Biochemist: This site on translationally-controlled tumor protein homolog, a metazoan protein, is a helical surface where lysines and glutamines lie among hydrophobic side chains. How does a nanobody suit something both charged and greasy?

The target is: MKIYKDLLTGDEMFTDSYPMKLVDDCIYEVTGKHVTRKVGDIVLAGANPSAEEADEGTEDAAESGVDIVLNQRLSEIGFLQDKKQFQGWLKDYMKLLSKKLEEQSPDKVADFKKRIQPAVVKLMQRHGDFQFFTGESMNAAEGMVAMCEYRNIGGVDTPIMSFFKDGLIEEKV

The starting nanobody is: QLQLVESGGGLVQAGGSMRLSCAASRNIILYEMGWHRQAPGKQRELVAKIILELTDYADSVKGRFTISRDNTKNTVYLQMNSLKVEDTAVYYCAAEDILSGRTYWGQGTQVTVSS

This is the structural model for those sequences.
């Protein structure tokens, strides 16, 4: 299993257990789904949750939302719904990411700059479609913000979460 | 290498209007574009800046000056209304690459406001 962590904060953002695709060689689009589940239960890989259906959970014992958000303990942030705040965050994040990449992989910075421009333009055009989430550390000032939108796929409103590829580090576990 | 060329300066009477233009040699989407000015014997000061759709203005020009951009023409504008004698200065276009922090400057254009 691969864990995709925020390069800047180390927060776990998503894993390769979700359907995902790479757009513009810059953005991972990760497909989520709405779930309702018992709080605090650990579901092991290959476990059959239906075998535990005799459990009469209460509302105090249940959580619901996008599976990616729940599993990775992401937190919604409301201030980025303001377009000015989002643009300020994006400007600051691009500076931080570019500086980090210059330190680690200076030979890749020119390619990053070329690829990221059209991606930023597309994100700006879709700002109104997004809900925004920080990683577990809640550090939007120095970290990535995931952008969640909904797409109708096969008649189902499906959450798609977008992450900056160049802001992620892969970890095998 | 980004090149910036200002135009539109000149002589104008107080209370008048003028539009400055700054043509960039390439795409400016990920640049913080700005106008600075320097009056004789004074330090260069920020007048207005724009990044994406975010704008910011010096207090002395708020409500009178408007910065805008046309990304299809790689051009930034400064619309100056209700001009005052104290607006007399050389106006410089500046661009900061938000990814590298590198800054580029134009040659400047003179704006003279007569009473």
């Amino acid at each position: 299993m691969k864990i995709y962590k925020d390069l800047l904060t180390g927060d776990e953002m998503f894993t390769d257990s979700y359907p995902m695709k790479l757009v513009d060689d810059c953005i991972y689009e990760v497909t989520g789904k709405h779930v309702t589940r018992k709080v605090g239960d650990i579901v092991l890989a290959g476990a059959n949750p239906s075998a535990e259906e005799a459990d009469e959970g209460t509302e105090d014992a249940a959580e619901s939302g996008v599976d990616i958000v729940l599993n990775q303990r992401l937190s919604e942030i409301g201030f980025l719904q303001d377009k000015k705040q989002f643009q300020g965050w994006l400007k600051d994040y691009m500076k931080l990411l570019s500086k980090k990449l210059e330190e680690q992989s200076p030979d890749k910075v020119a390619d990053f700059k070329k690829r990221i421009q059209p991606a930023v333009v597309k994100l700006m055009q879709r700002h109104g479609d997004f809900q925004f989430f920080t990683g577990e550390s809640m550090n939007a000032a120095e970290g990535m913000v995931a952008m969640c939108e909904y797409r109708n796929i096969g008649g189902v409103d499906t959450p798609i979460m977008s992450f900056f590829k160049d802001g992620l580090i892969e970890e095998k576990v | 290498q980004l090149q910036l060329v200002e135009s539109g300066g000149g002589l104008v009477q107080a209370g008048g209007s003028m539009r400055l233009s700054c043509a960039a040699s390439r795409n400016i989407i990920l640049y913080e574009m700005g106008w600075h000015r320097q009056a004789p014997g004074k330090q260069r000061e920020l007048v207005a800046k724009i990044i994406l759709e975010l704008t910011d203005y010096a207090d002395s020009v708020k409500g009178r000056f408007t910065i805008s951009r046309d990304n299809t023409k790689n051009t930034v504008y400064l619309q100056m209304n209700s001009l005052k004698v104290e607006d007399t200065a050389v106006y410089y276009c500046a661009a900061e690459d938000i990814l590298s922090g590198r800054t580029y400057w134009g040659q400047g254009t003179q704006v003279t406001v007569s009473s």

Structural biologist: All the structures and binding effects here are computed, not measured. Numbering runs sequentially along each chain, with no antibody scheme. All three binding loops take part. In CDR1, Ile29 and Leu30 meet the target around Val120 and Val121. CDR2 gathers around target Gln87, and in CDR3, Ile98 and Leu99 lie along the helix carrying target Lys91 and Ser98. Each mutant is compared with the current lead, initially the starting nanobody.

Biochemist: Might phenylalanine in place of Leu52, with tyrosine in place of Leu54, be expected to bind more poorly?

Structural biologist: No, predicted binding is similar, so the lead stays. In CDR2, Phe52 keeps target Gln87 but trades Met124 for Leu90 and Val120. Tyr54 rests against target Lys84 and Gln87, as leucine does, and adds a backbone hydrogen bond to Gln87. Together, the rings seem to rearrange contacts without net benefit.

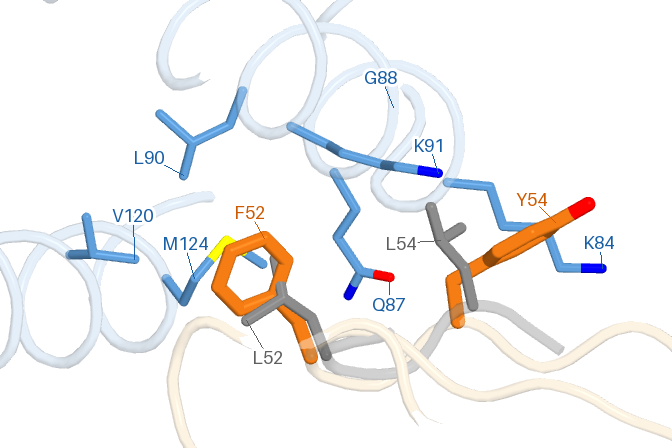
Phenylalanine in place of Leu52 and tyrosine in place of Leu54, with old side chains gray, new ones orange, and target residues, including Gln87, Leu90 and Met124, blue. These views use one predicted model apiece and draw its polar contacts as dashes; some don't hold up in repeat predictions, and the text doesn't count them.

Biochemist: Does isoleucine in place of both Leu54 and Leu99 strengthen the hold?

Structural biologist: No, predicted binding gets weaker. Leu99 normally nestles against target Met94, Ser98 and Lys113, with a backbone hydrogen bond to Ser98. Branching nearer the backbone may fit badly, but the mutant has no reliable modelled pose, and neither mutation can be blamed alone.

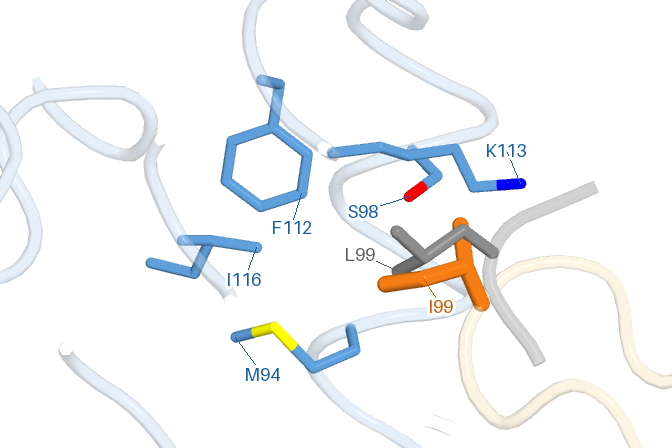
Isoleucine in place of Leu99, near target Met94, Ser98 and Lys113.

Biochemist: Does leucine in place of Ile29 undermine what the current lead does well?

Structural biologist: Yes, it is predicted to bind less well. Ile29 in CDR1 sits against target Val121. Leucine is just as large and similarly greasy, so shape may matter, although this mutant cannot be placed confidently enough to show how.

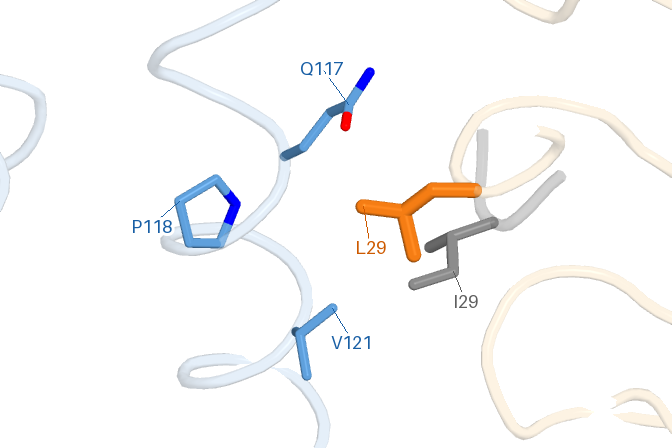
Leucine in place of Ile29, near target Gln117, Pro118 and Val121.

Biochemist: Should valine in place of both Ile98 and Leu99 be avoided?

Structural biologist: Yes, predicted binding drops sharply. Ile98 lies against target Lys91 and Lys95, while Leu99 reaches target Met94. Shortening both CDR3 side chains plausibly leaves that surface poorly covered, but there is no trustworthy pose to confirm it.

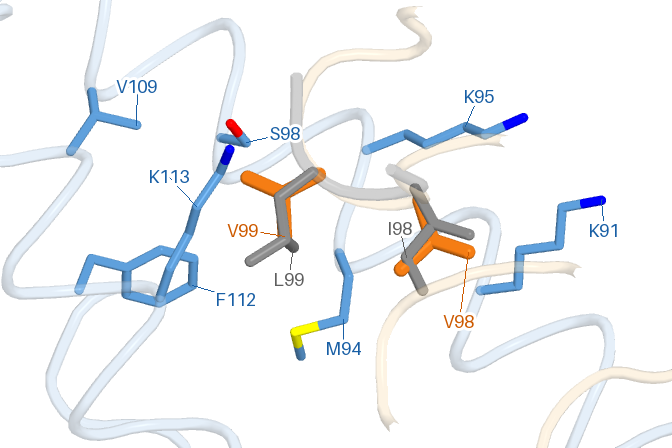
Valine in place of Ile98 and Leu99, near target Lys91, Met94, Lys95 and Ser98.

Biochemist: Phenylalanine in place of Ile51: keep or toss?

Structural biologist: Keep. Predicted binding improves greatly, and this becomes the current lead. Both side chains at this CDR2 position touch target Lys91, and binder Glu53 now also presses against its salt-bridge partner, target Lys83. A broad ring may cover the hydrocarbon stem of Lys91 better, though the contacts alone hardly explain so large a gain.

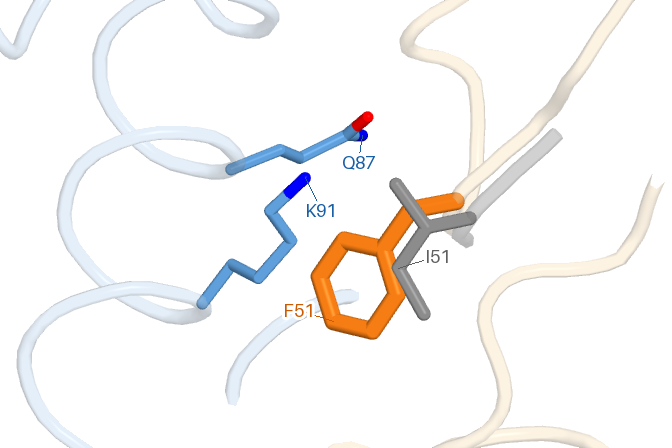
Phenylalanine in place of Ile51, near target Gln87 and Lys91.

Biochemist: Might glycine in place of Glu32 give poorer binding?

Structural biologist: Yes, much poorer binding is expected. In the current lead, this CDR1 glutamate forms a salt bridge with target Lys91, whereas glycine makes no lasting contact. Losing the charge pair is the likely cause, and glycine may also loosen the loop.

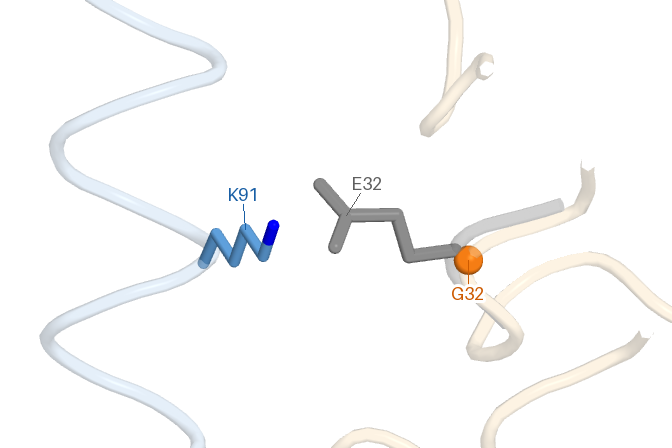
Glycine in place of Glu32, near target Lys91.

Biochemist: Does arginine in place of Leu54 tighten the grip?

Structural biologist: No, modelled binding weakens. Arginine keeps the backbone hydrogen bond to target Gln87 and reaches Gly88, but binder Glu53 loses its packing against Gln87, and binder Lys49 comes near target Lys91. Extra positive charge may be unwelcome among so many lysines.

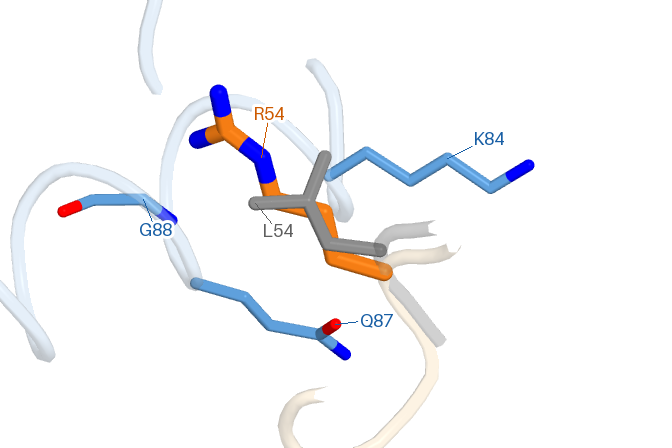
Arginine in place of Leu54, near target Lys84, Gln87 and Gly88.

Biochemist: Does glutamine in place of Ile29 undercut the current lead?

Structural biologist: Yes, computed binding suffers. Isoleucine here touches target Gln117 and Val121, while glutamine retains only Val121. Binder Leu54 gains some packing, but a polar amide is probably a poor substitute beside a valine.

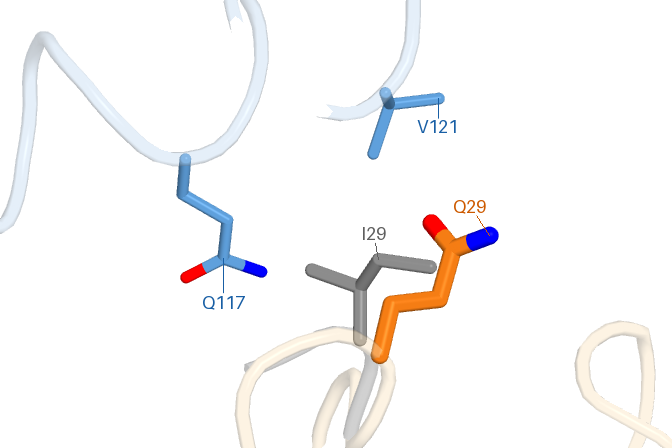
Glutamine in place of Ile29, near target Gln117 and Val121.

Biochemist: Is glutamine in place of Ile98 something to avoid?

Structural biologist: Yes, predicted binding falls steeply. Isoleucine spans target Lys91, Met94 and Lys95, and glutamine holds on to Lys91 alone. Despite the lysines' charged tips, their stems and the methionine seem to form a patch that prefers hydrocarbon.

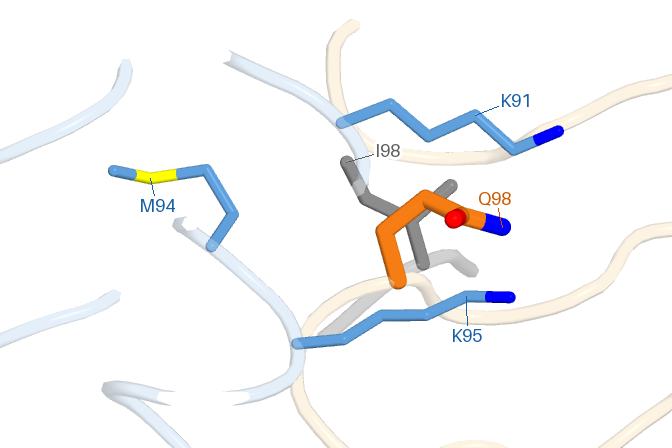
Glutamine in place of Ile98, near target Lys91, Met94 and Lys95.

Biochemist: Leucine in place of Glu96: keep or toss?

Structural biologist: Either, since predicted binding is about the same, and the lead retains glutamate. This CDR3 residue only grazes target Lys95, and leucine finds no steady partner, so there appears to be little to lose in this lead.

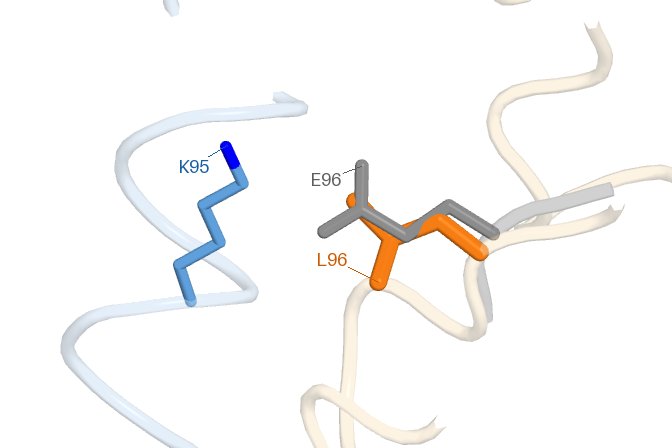
Leucine in place of Glu96, near target Lys95.

Biochemist: Would you expect poorer binding with glutamate in place of Asn27 and glutamine in place of Ile28?

Structural biologist: No, the mutant is predicted to bind better, and both CDR1 mutations join the current lead. Asn27 merely brushes target Gln117, whereas the longer glutamate hydrogen-bonds to it. Position 28 has no stable target contact before or after. The new bond is a plausible explanation, but neither mutation is seen alone.

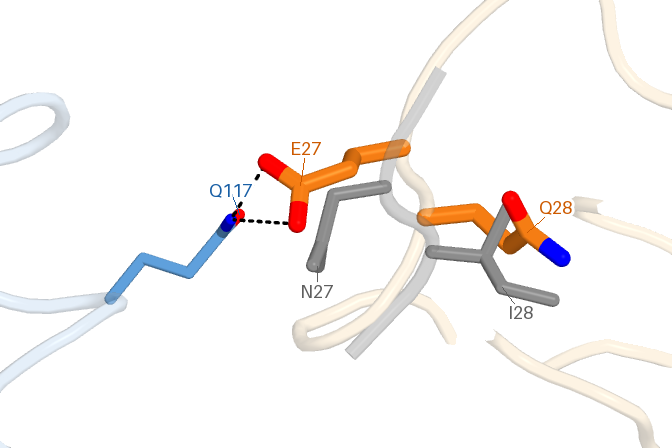
Glutamate in place of Asn27 and glutamine in place of Ile28, with target Gln117.

Biochemist: Does methionine in place of Leu52 strengthen the hold?

Structural biologist: Yes, predicted binding strengthens, making this the current lead. Methionine keeps target Gln87 and Met124 and adds Leu90, although binder Leu30 slips off target Val120. Its flexible, unbranched chain may let it reach Leu90 without giving up Met124.

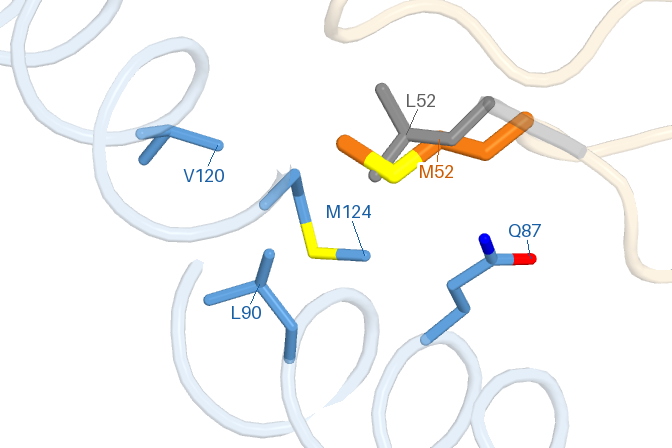
Methionine in place of Leu52, near target Gln87, Leu90 and Met124.

Biochemist: Does phenylalanine in place of Ile29, together with glycine in place of Glu32, undermine the current lead?

Structural biologist: Yes, severely, according to the prediction. The ring adds target Val120 and Met124 to isoleucine's contacts, but the salt bridge to target Lys91 disappears, and binder Phe51 and Leu54 lose interactions with target Gln87. Glycine is the likelier culprit, given its earlier effect alone.

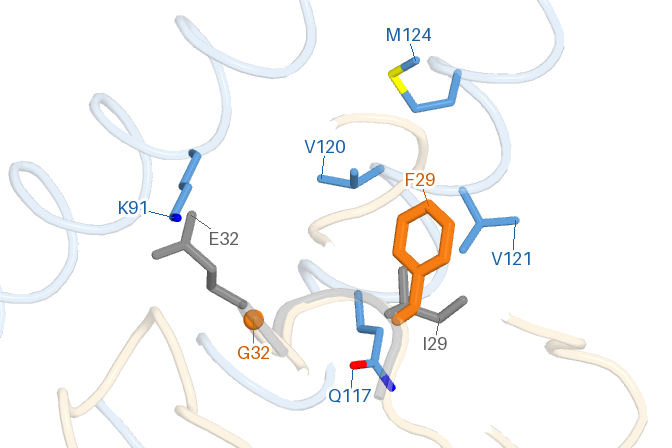
Phenylalanine in place of Ile29 and glycine in place of Glu32, near target Lys91, Val120, Val121 and Met124.

Biochemist: Should methionine in place of Phe51 be avoided?

Structural biologist: Yes, expected binding is far weaker. The ring lies against target Gln87 and Lys91, while methionine scarcely reaches Gln87, and binder Ile98 also loses target Met94. Since isoleucine fares poorly here too, the ring's shape probably matters beyond simple greasiness.

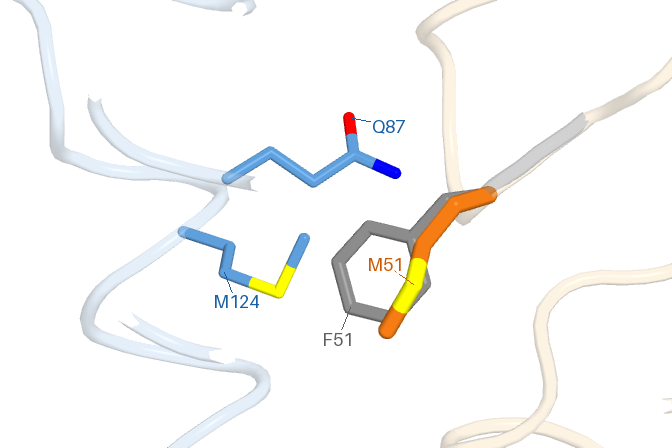
Methionine in place of Phe51, with the old binder laid onto the new pose, near target Gln87 and Met124.

Biochemist: Tryptophan in place of Met52, plus tyrosine in place of Leu99: keep or toss?

Structural biologist: Toss, as predicted binding worsens. Trp52 gains target Val121 and Gln125 but loses Leu90. Tyr99 gains target Phe112 and Ile116 but loses the backbone hydrogen bond to Ser98, and binder Ile98 leaves target Lys95. The added bulk may disturb the fit, though either ring could be responsible.

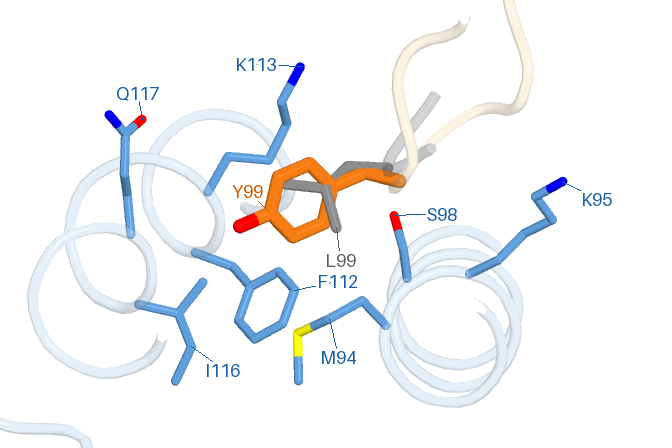
Tyrosine in place of Leu99, near target Met94, Ser98, Phe112 and Ile116.

Biochemist: Might phenylalanine in place of Ile29, on its own, bind more poorly?

Structural biologist: No, similar binding is expected, and the lead keeps isoleucine. The ring retains target Gln117 and Val121 and adds Val120, but losses elsewhere, including binder Met52's contact with target Leu90, may offset that. This supports blaming glycine in the earlier pairing.

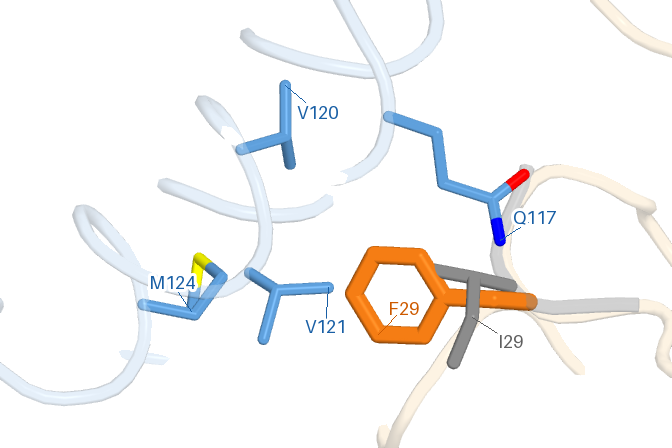
Phenylalanine in place of Ile29, near target Gln117, Val120 and Val121.

Biochemist: Which design ranks highest overall?

Structural biologist: The one carrying Glu27, Gln28, Phe51 and Met52. It is predicted to bind far better than the starting nanobody, with a confidently modelled interface.

Its sequence is: QLQLVESGGGLVQAGGSMRLSCAASREQILYEMGWHRQAPGKQRELVAKIFMELTDYADSVKGRFTISRDNTKNTVYLQMNSLKVEDTAVYYCAAEDILSGRTYWGQGTQVTVSS

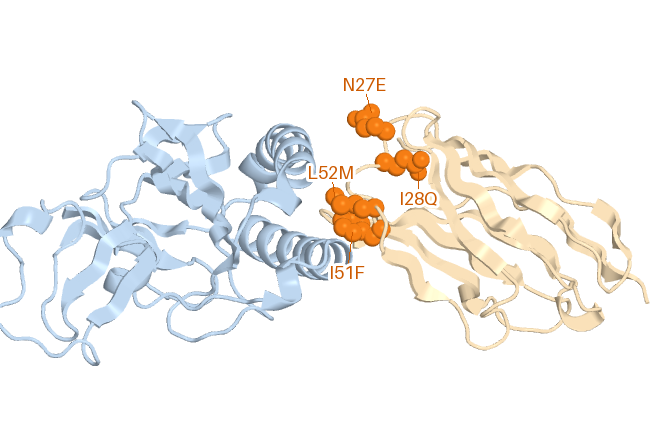
The whole final complex, with the target pale blue, the binder pale orange, and side chains that differ from the start as orange spheres.

Biochemist: So what does this target want from a binder?

Structural biologist: The predictions favor treating its lysines as both charged and greasy. Target Lys91 is central: binder Glu32 pairs with its charge, while aromatic Phe51 and aliphatic Ile98 pack against it. Binder Glu53 and Glu96 form salt bridges with target Lys83 and Lys95 in the final model, although Glu96 appears dispensable in an earlier lead.

Around that core, they favor flexible methionine at binder position 52, leucine at 99, and isoleucine or phenylalanine at 29, with the Glu27 and Gln28 pair supplying a hydrogen bond to target Gln117. They disfavor removing the acid at 32 or the ring at 51, leucine at 29, glutamine at 29 or 98, and arginine at 54. Among paired mutations, they disfavor valines at 98 and 99, isoleucines at 54 and 99, and large rings at 52 and 99. Touching more of this target is not enough; shape and charge appear to need to match as well.